Designing a nanobody against phage late control protein D

The surface covered by this nanobody combines a loop, the edge of a strand and a largely hydrophobic patch. It belongs to phage late control protein D (GPD) from Pseudomonadota, of which the sequence here may be a single domain. None of these nanobodies has been made or assayed, and every structure and outcome is a computed prediction.

Target sequence: MLVATAAPFDEHEFKQRRTASHGPITLGALFRQLTTRYGFSPRVAPELDGEPIAHIDQTNESDMAFLTRLAKRFDAVAKPVDELYVLGRKGQIKTLSGKALPDVRLSITHDNRPGDRAFISASFTETSRAKYNGAQTSWWDAAAGKQRVVMVGIAPFKVVTQRYQSEDEARSAAQGEMRRVGREGLQIDVVCPGNPSLAAEGLLLLDESWPGFMQGRWSIKTVKSRGERKGGYRSTVQASGLSV

Starting nanobody: QVQLQESGGGLVQAGGSLRLSCAASGNTYSIPIMGWYRQAPGKERELVASIITSGSTKYADSVKGRFTISRDNAKNTVYLQMNSLKPEDTAVYYCAARGFFRDNASGTLRFGYDYWGQGTQVTVSS

Predicted structure:
């Protein structure tokens, strides 16, 4: 994951691998505990703050990696912004941090042939009916000595192969996966001229040069950039539609 | 597949006018870029004019002020109004489009395919 660094923090200490068990605790309380350890000021979306965590293990995993994994379980984003550390849904980072994420406008131009510096290729996938209508997770019930299953939504279920250590953890993960599946029904992939302002969790604005059904803002999921020997670099962007 | 059909070419005296049109048919979800190229005998194919969905236009220097490109996005049709024609405008004029192709197996729309018409002859007599 690329980290946008507007303010320095001690990456060595933040990247130190740890093994710890946490809980009972709320998501907000755990987030605050871990982020303040490194001098960040935590900002947590109200709807995430009270989410219960009965038990969760951090196993040979840095606090930074753990926070990212933890946020993903609740279909949330954990991201440092200057001296703040923000936990929220996609699109909430600006509100919670008080700082705008960069928007990057992308235009189709007249010089759009293979080999041109301005060349853009793109794909649009509309899966407005999710391949799945539900999500399934499993957890180990130590008291009963067996694996148990949690289902959210209706068939067909996306099976999450990770085994969780409690019913609450498994249910939270299933609910997060269900929200993720619904949001990812619209996707674009764009290969474009390299632009250092493109970043995950930022916004890609497709302007009036694009077909009407593609125009507007898209949430950037990934950016991969490759330098060429001379003359510049190219960015490959995956982005999803904004729901709600 | 997108298929491009040109019309409006022909023989005209110098100083005259012609209007070319090109209709796109087939799988025409969207064609962000449409335009006209030309090729005179013994010369390389060159851009004459292009137009983007937004209405943004580009012209070769040799035709600026004399030619006007326009499009009807609802009909996927591009037009080239050619005024004050000169003998050096004599060429085969090709409609070109850069648009989307639907992969029916996946339903994915992919942008970047070039489509070309068969060409229409424009001859300007002195």
């Amino acid at each position: 994951m690329l980290v946008a660094t507007a303010a320095p923090f001690d990456e060595h200490e933040f990247k130190q691998r740890r093994t710890a068990s946490h809980g009972p605790i709320t998501l907000g309380a755990l987030f605050r505990q871990l982020t303040t350890r490194y001098g960040f000021s935590p900002r947590v979306a109200p709807e995430l703050d009270g989410e219960p965590i009965a038990h969760i293990d951090q196993t040979n995993e840095s606090d930074m990696a753990f926070l990212t994994r933890l946020a993903k379980r609740f279909d949330a984003v954990a991201k440092p912004v200057d001296e703040l550390y923000v936990l929220g849904r996609k699109g909430q980072i600006k509100t919670l941090s008080g700082k705008a994420l960069p928007d990057v406008r992308l235009s189709i131009t007249h010089d759009n042939r293979p080999g041109d510096r301005a060349f853009i290729s793109a794909s649009f996938t509309e899966t407005s009916r999710a391949k799945y209508n539900g999500a399934q997770t499993s957890w180990w019930d130590a008291a009963a000595g067996k694996q148990r299953v949690v289902m959210v939504g209706i068939a067909p279920f996306k099976v999450v192969t990770q085994r969780y250590q409690s019913e609450d953890e498994a249910r939270s993960a299933a609910q997060g996966e269900m929200r993720r599946v619904g949001r990812e029904g619209l996707q674009i992939d764009v290969v474009c001229p390299g632009n250092p302002s493109l970043a995950a969790e930022g916004l890609l604005l497709l302007d009036e040069s694009w077909p009407g059904f593609m125009q507007g803002r898209w949430s950037i999921k990934t950016v991969k950039s490759r330098g060429e020997r001379k003359g510049g670099y190219r960015s490959t962007v995956q982005a999803s539609g904004l729901s709600v | 597949q997108v298929q491009l059909q040109e019309s409006g070419g022909g023989l005209v005296q110098a100083g005259g006018s012609l209007r070319l049109s090109c209709a796109a048919s087939g799988n025409t979800y969207s064609i962000p870029i449409m335009g006209w190229y030309r090729q005179a005998p013994g010369k390389e194919r060159e851009l004459v004019a292009s137009i983007i969905t937004s209405g943004s236009t580009k012209y070769a220097d040799s035709v600026k002020g004399r030619f006007t490109i326009s499009r009807d996005n609802a009909k996927n049709t591009v037009y080239l109004q050619m005024n004050s024609l000169k003998p050096e405008d004599t060429a085969v004029y090709y409609c070109a489009a850069r648009g989307f192709f639907r992969d029916n197996a996946s339903g994915t729309l992919r942008f970047g395919y070039d489509y070309w018409g068969q060409g229409t002859q424009v001859t300007v007599s002195s």

Residues are numbered sequentially along each chain, without an antibody numbering scheme. The target loop runs from I108 to P114. The binder's S50, I52, S56 and K58, in CDR2, gather around target H110, and K58 forms a salt bridge with target D111. In CDR3, binder L109 and F111 make backbone hydrogen bonds with F124 and A122 of the target strand, while binder R98 and D114 flank target R113. The hydrophobic patch, around target P211, F213 and M214, meets parts of CDR1 and CDR3.

Each mutant is compared with the parent, the best design up to that point. Substitutions are always in the binder and come in pairs, so neither partner alone can be assigned the outcome.

The mutant T57V with R98Y ranks lower than the starting design, which remains the parent. Position 57 in CDR2 only grazes target H110 as either residue. R98 hydrogen-bonds to the backbone of target N112, though its charge lies uncomfortably near target R113. Tyrosine removes that repulsion and still touches R113, but gives up the bond, and binder T108 loses its own bond to target T125. These losses may outweigh the relief.

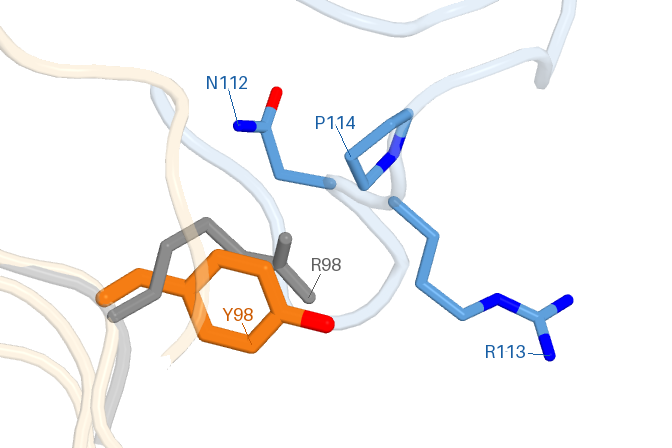
R98Y beside target N112, R113 and P114, with the old side chain gray, the new one orange and target residues blue. The close-ups each come from a single predicted structure, whose polar contacts are dashed; the discussion ignores those that don't recur across predictions.

Combining I33W with L109Y is predicted to strengthen binding, and this mutant becomes the parent. In CDR1, I33 rested against target I108, whereas tryptophan lies against H110 and hydrogen-bonds to its backbone, which an aliphatic side chain cannot do. Y109 retains the backbone bond and contact with target F124 but leaves F213. Binder Y29 also reaches F124, and R98 gains a bond to the H110 backbone. Aromatic rings may suit a surface that presents rings of its own.

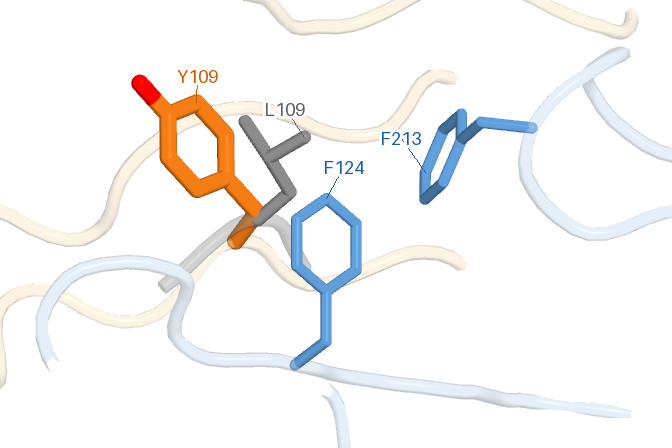
L109Y with target F124 and F213.

With I52L and G107K, the design ranks higher again, and both substitutions are carried forward. Leucine sits against target H110 as isoleucine did. G107 in CDR3 merely brushed target T125, while K107 makes a backbone hydrogen bond with E126, extending the pairing along the strand. Since that bond does not use the lysine's charge, any benefit may come from a less flexible backbone.

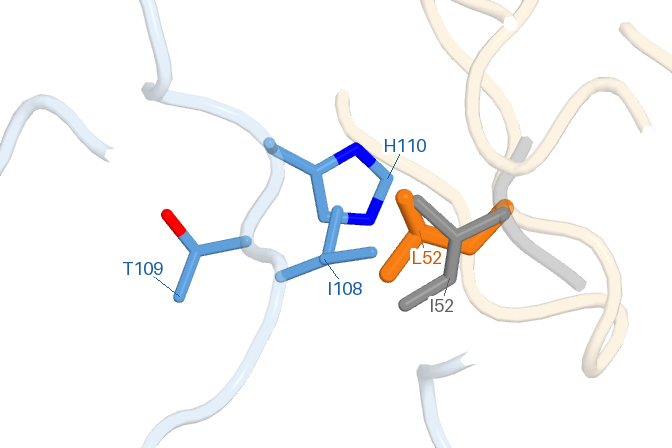
I52L next to target I108, T109 and H110.

R98E together with T108V ranks about level with the parent, which is kept. Glutamate turns the repulsion with target R113 into a salt bridge and hydrogen-bonds to N112, but drops the bond to the H110 backbone. Valine, lacking threonine's hydroxyl, cannot bond to target T125. Gains and losses may cancel, or neither position may contribute much here.

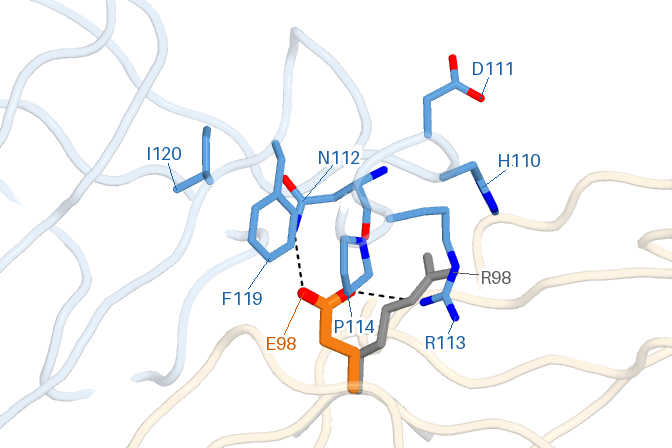
R98E among target H110, N112, R113 and their neighbors.

The predicted effect of W33V with T108N is likewise neutral, so the parent stands. Valine gives up tryptophan's contact and hydrogen bond with target H110, and asparagine only skims F124 and T125. The contacts do not explain why this costs so little, but neither W33 nor the T108 hydroxyl appears essential.

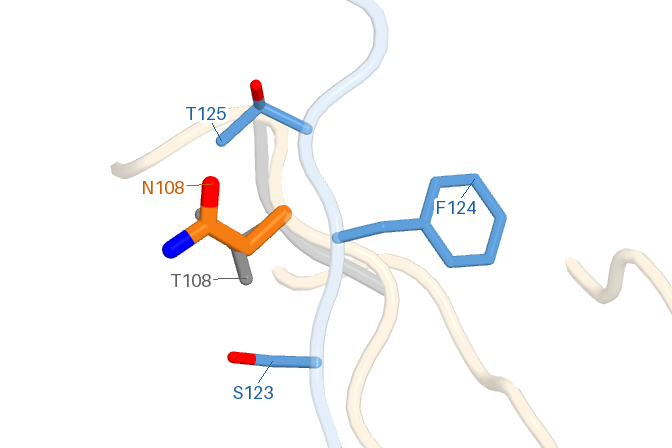
T108N alongside target S123, F124 and T125.

The pair S30E and F111I is far less likely to bind, by the model, and is discarded. In the parent, binder S30 touches target P211, and F111 leans on target I108 while its backbone bonds to A122. The mutant cannot be placed reliably, so its contacts are unknown. A charge beside the hydrophobic patch could be responsible, as could replacing a flat ring with a smaller, branched side chain.

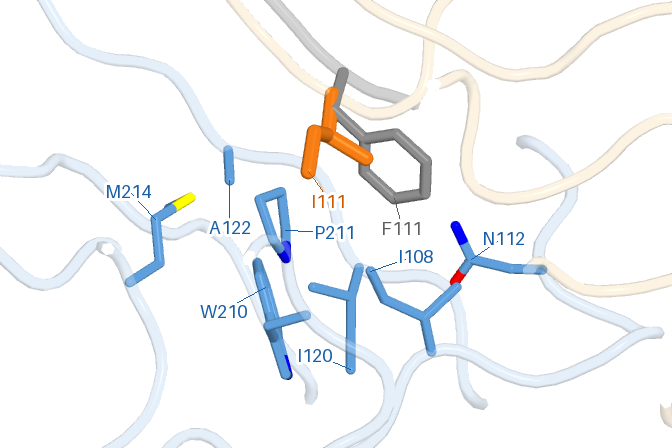
F111I laid onto the parent's pose, near target I108, A122 and W210.

Y109W with G112D is predicted to bind worse than the parent. Tryptophan preserves the interactions with target F124 and adds contact with F213, although binder Y29 loses target P211. G112 in CDR3 lay lightly against target P114, F119 and S121, and aspartate finds no lasting partner. The loop may need glycine's small size or backbone freedom there.

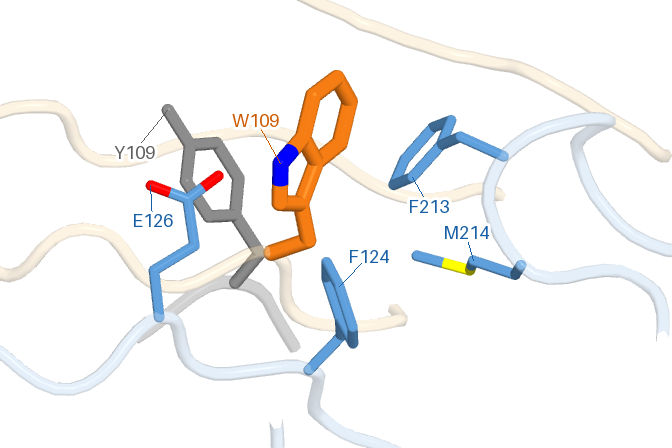
Y109W with target F124, E126, F213 and M214.

The mutant carrying R98Y and F100M also ranks lower. Here Y98 makes broad contact with the target loop and bonds to the backbones of N112 and I120, though no longer H110. In CDR3, F100 spanned target A122, F124, W210, P211 and M214, and methionine retains only P211 and M214. Binder W33 also loses its bond to H110. A thinner hydrophobic contact plausibly hurts, but tyrosine at 98 has now appeared in two lower-ranked mutants and may share the cost.

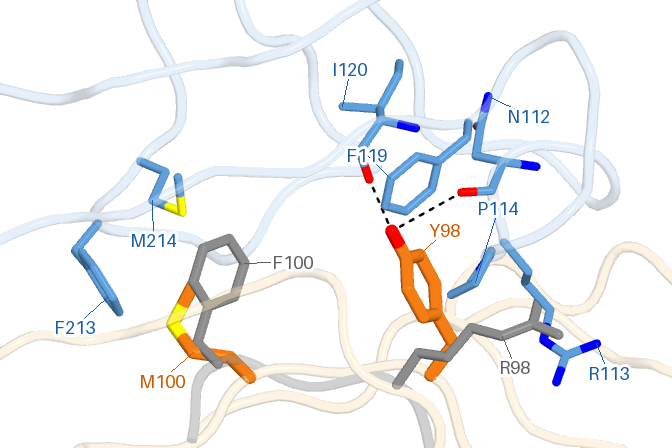
R98Y and F100M with target N112, R113, F119, F213 and M214.

For S106Q with G112K, the predicted effect is strongly negative. S106 in CDR3 was only just in reach of target T125, and neither new side chain holds a steady contact. Binder Y29 and F100 both lose target F124, and Y29 also leaves P211, which suggests a disturbance spreading through the loops. Mutants with either charge at 112 have fared poorly, consistent with a need for glycine itself.

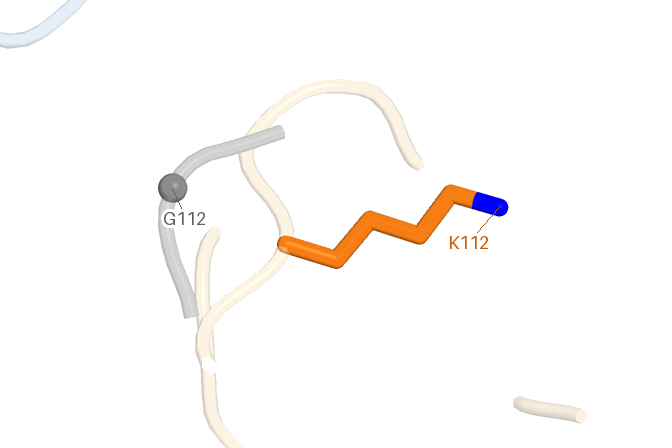
G112K, with the parent laid onto the mutant's pose and no target residue close enough to draw.

R98Q paired with D114L is predicted to bind better, and this mutant takes over as parent. Glutamine keeps a hydrogen bond to the backbone of target N112, though not H110, and brings no positive charge near R113. Leucine trades the salt bridge from D114 for nonpolar contact with R113, which binder W33 now touches too. Arginine has a hydrocarbon stem and a flat head, so neutral neighbors may serve it well, especially once the competing charge is gone.

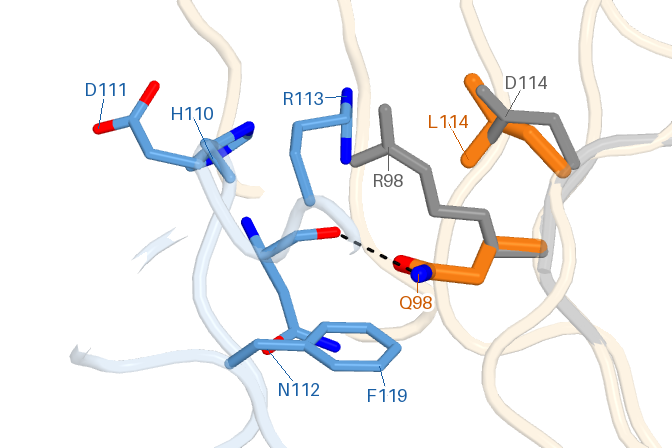
R98Q and D114L around target H110, N112 and R113.

K107D with F111E ranks far lower, and no dependable complex emerges. In the current parent, K107 only brushes target F124 and T125, whereas F111 still contacts I108 and bonds to A122. Putting a carboxylate in place of a ring against a hydrophobic residue is the likelier problem, in keeping with the earlier mutant that lost F111.

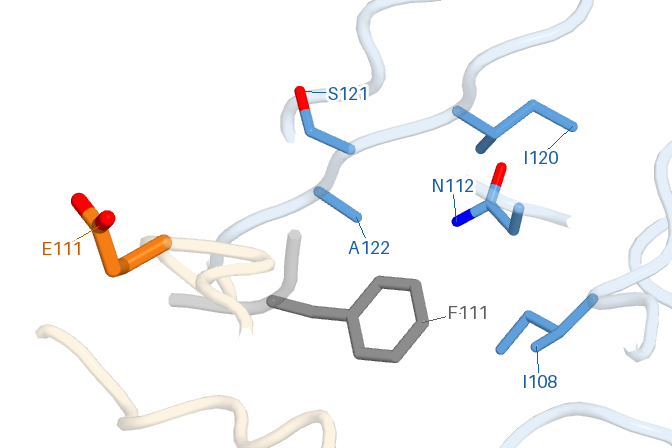
F111E laid onto the parent's pose, near target I108, I120 and A122.

Introducing S50D and L52Q is predicted to weaken binding greatly. The parent's S50 hydrogen-bonds to target H110, and L52 rests against it. In the mutant the binder shifts: D50 forms a salt bridge with target R113, Q52 bonds to the D111 backbone, and binder Y29 loses target F124, P211 and F213. The new polar interactions apparently do not repay the loss of the original fit.

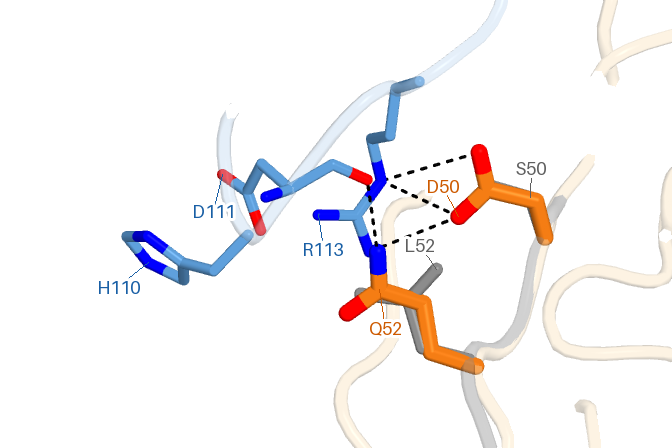
S50D and L52Q with target H110, D111 and R113, the parent laid onto the mutant's pose.

L52V with Y109R is much less likely to bind, by the model, which finds no convincing placement for it. Valine shortens the side chain that met target H110, and arginine puts a charge where tyrosine met F124. Either could be damaging, and leucine, tyrosine and tryptophan at 109 all offered F124 an uncharged surface.

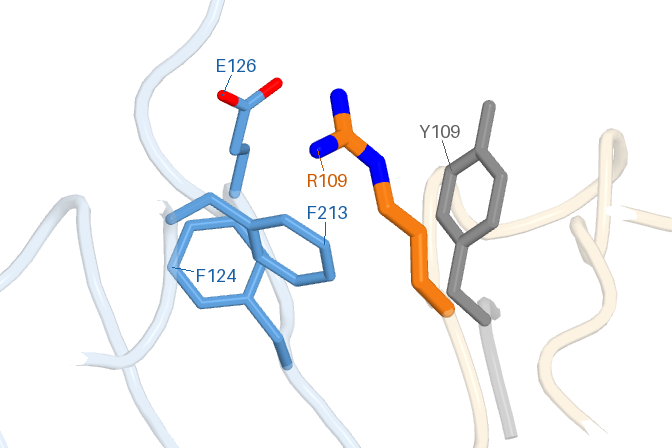
Y109R near target F124, E126 and F213.

The mutant Y29F with L52T ranks far below the parent and shifts on the target. In CDR1, Y29 covered target F124, P211 and F213, while phenylalanine scarcely reaches F213. T52 leaves target H110 to hydrogen-bond with D111, and binder W33 loses its H110 bond. As with Q52, a polar residue here may draw CDR2 into a poorer position, though the missing tyrosine hydroxyl could also matter.

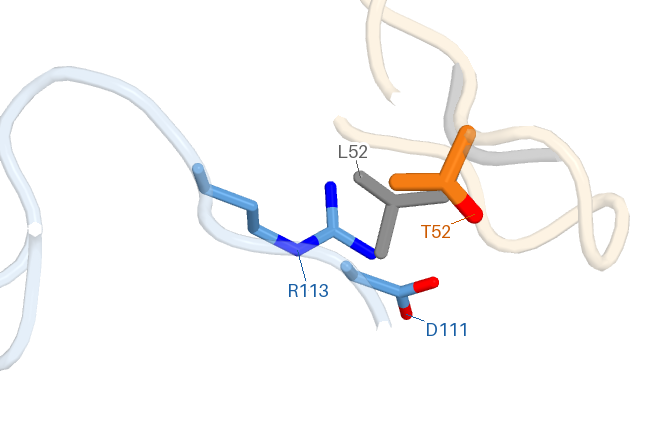
L52T with target D111 and R113, the parent laid onto the mutant's pose.

K58Y combined with G112M is predicted to bind far worse, with no trustworthy structure for the complex. K58 contacted target H110 and formed the salt bridge with D111, which tyrosine cannot replace. Methionine adds bulk where glycine lay close to target P114, F119 and S121. Both are plausible causes.

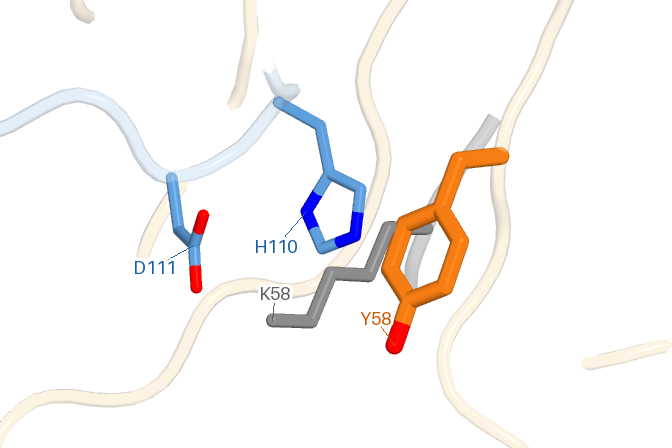
K58Y beside target H110 and D111.

The best design overall is therefore the parent carrying I33W, I52L, R98Q, G107K, L109Y and D114L. It ranks far higher than the start, and its interface is modelled with confidence.

Final nanobody: QVQLQESGGGLVQAGGSLRLSCAASGNTYSIPWMGWYRQAPGKERELVASILTSGSTKYADSVKGRFTISRDNAKNTVYLQMNSLKPEDTAVYYCAAQGFFRDNASKTYRFGYLYWGQGTQVTVSS

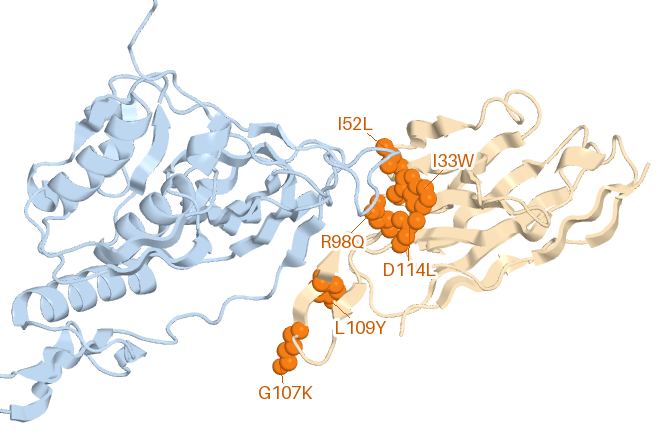
The final complex, with the target pale blue, the binder pale orange and side chains that differ from the start as orange spheres.

On this target, the predictions favor a binder that surrounds H110 and pairs its backbone with A122 and F124. Around target H110, they favor serines at binder 50 and 56, leucine or isoleucine at 52, and lysine at 58 to meet D111. The strand and hydrophobic patch suit aromatic residues, namely binder Y29, F100, Y109 and F111. Beside target R113, a neutral hydrogen-bonding residue at 98 together with leucine at 114 does best, while positions 33 and 108 seem more tolerant.

Although paired substitutions leave individual causes uncertain, the predictions argue against charges at 109 or 111, shorter or polar residues at 52, tyrosine at 98, and any replacement of G112. They give little reward for a new salt bridge or hydrogen bond that comes at the expense of the fit around target H110 and F124.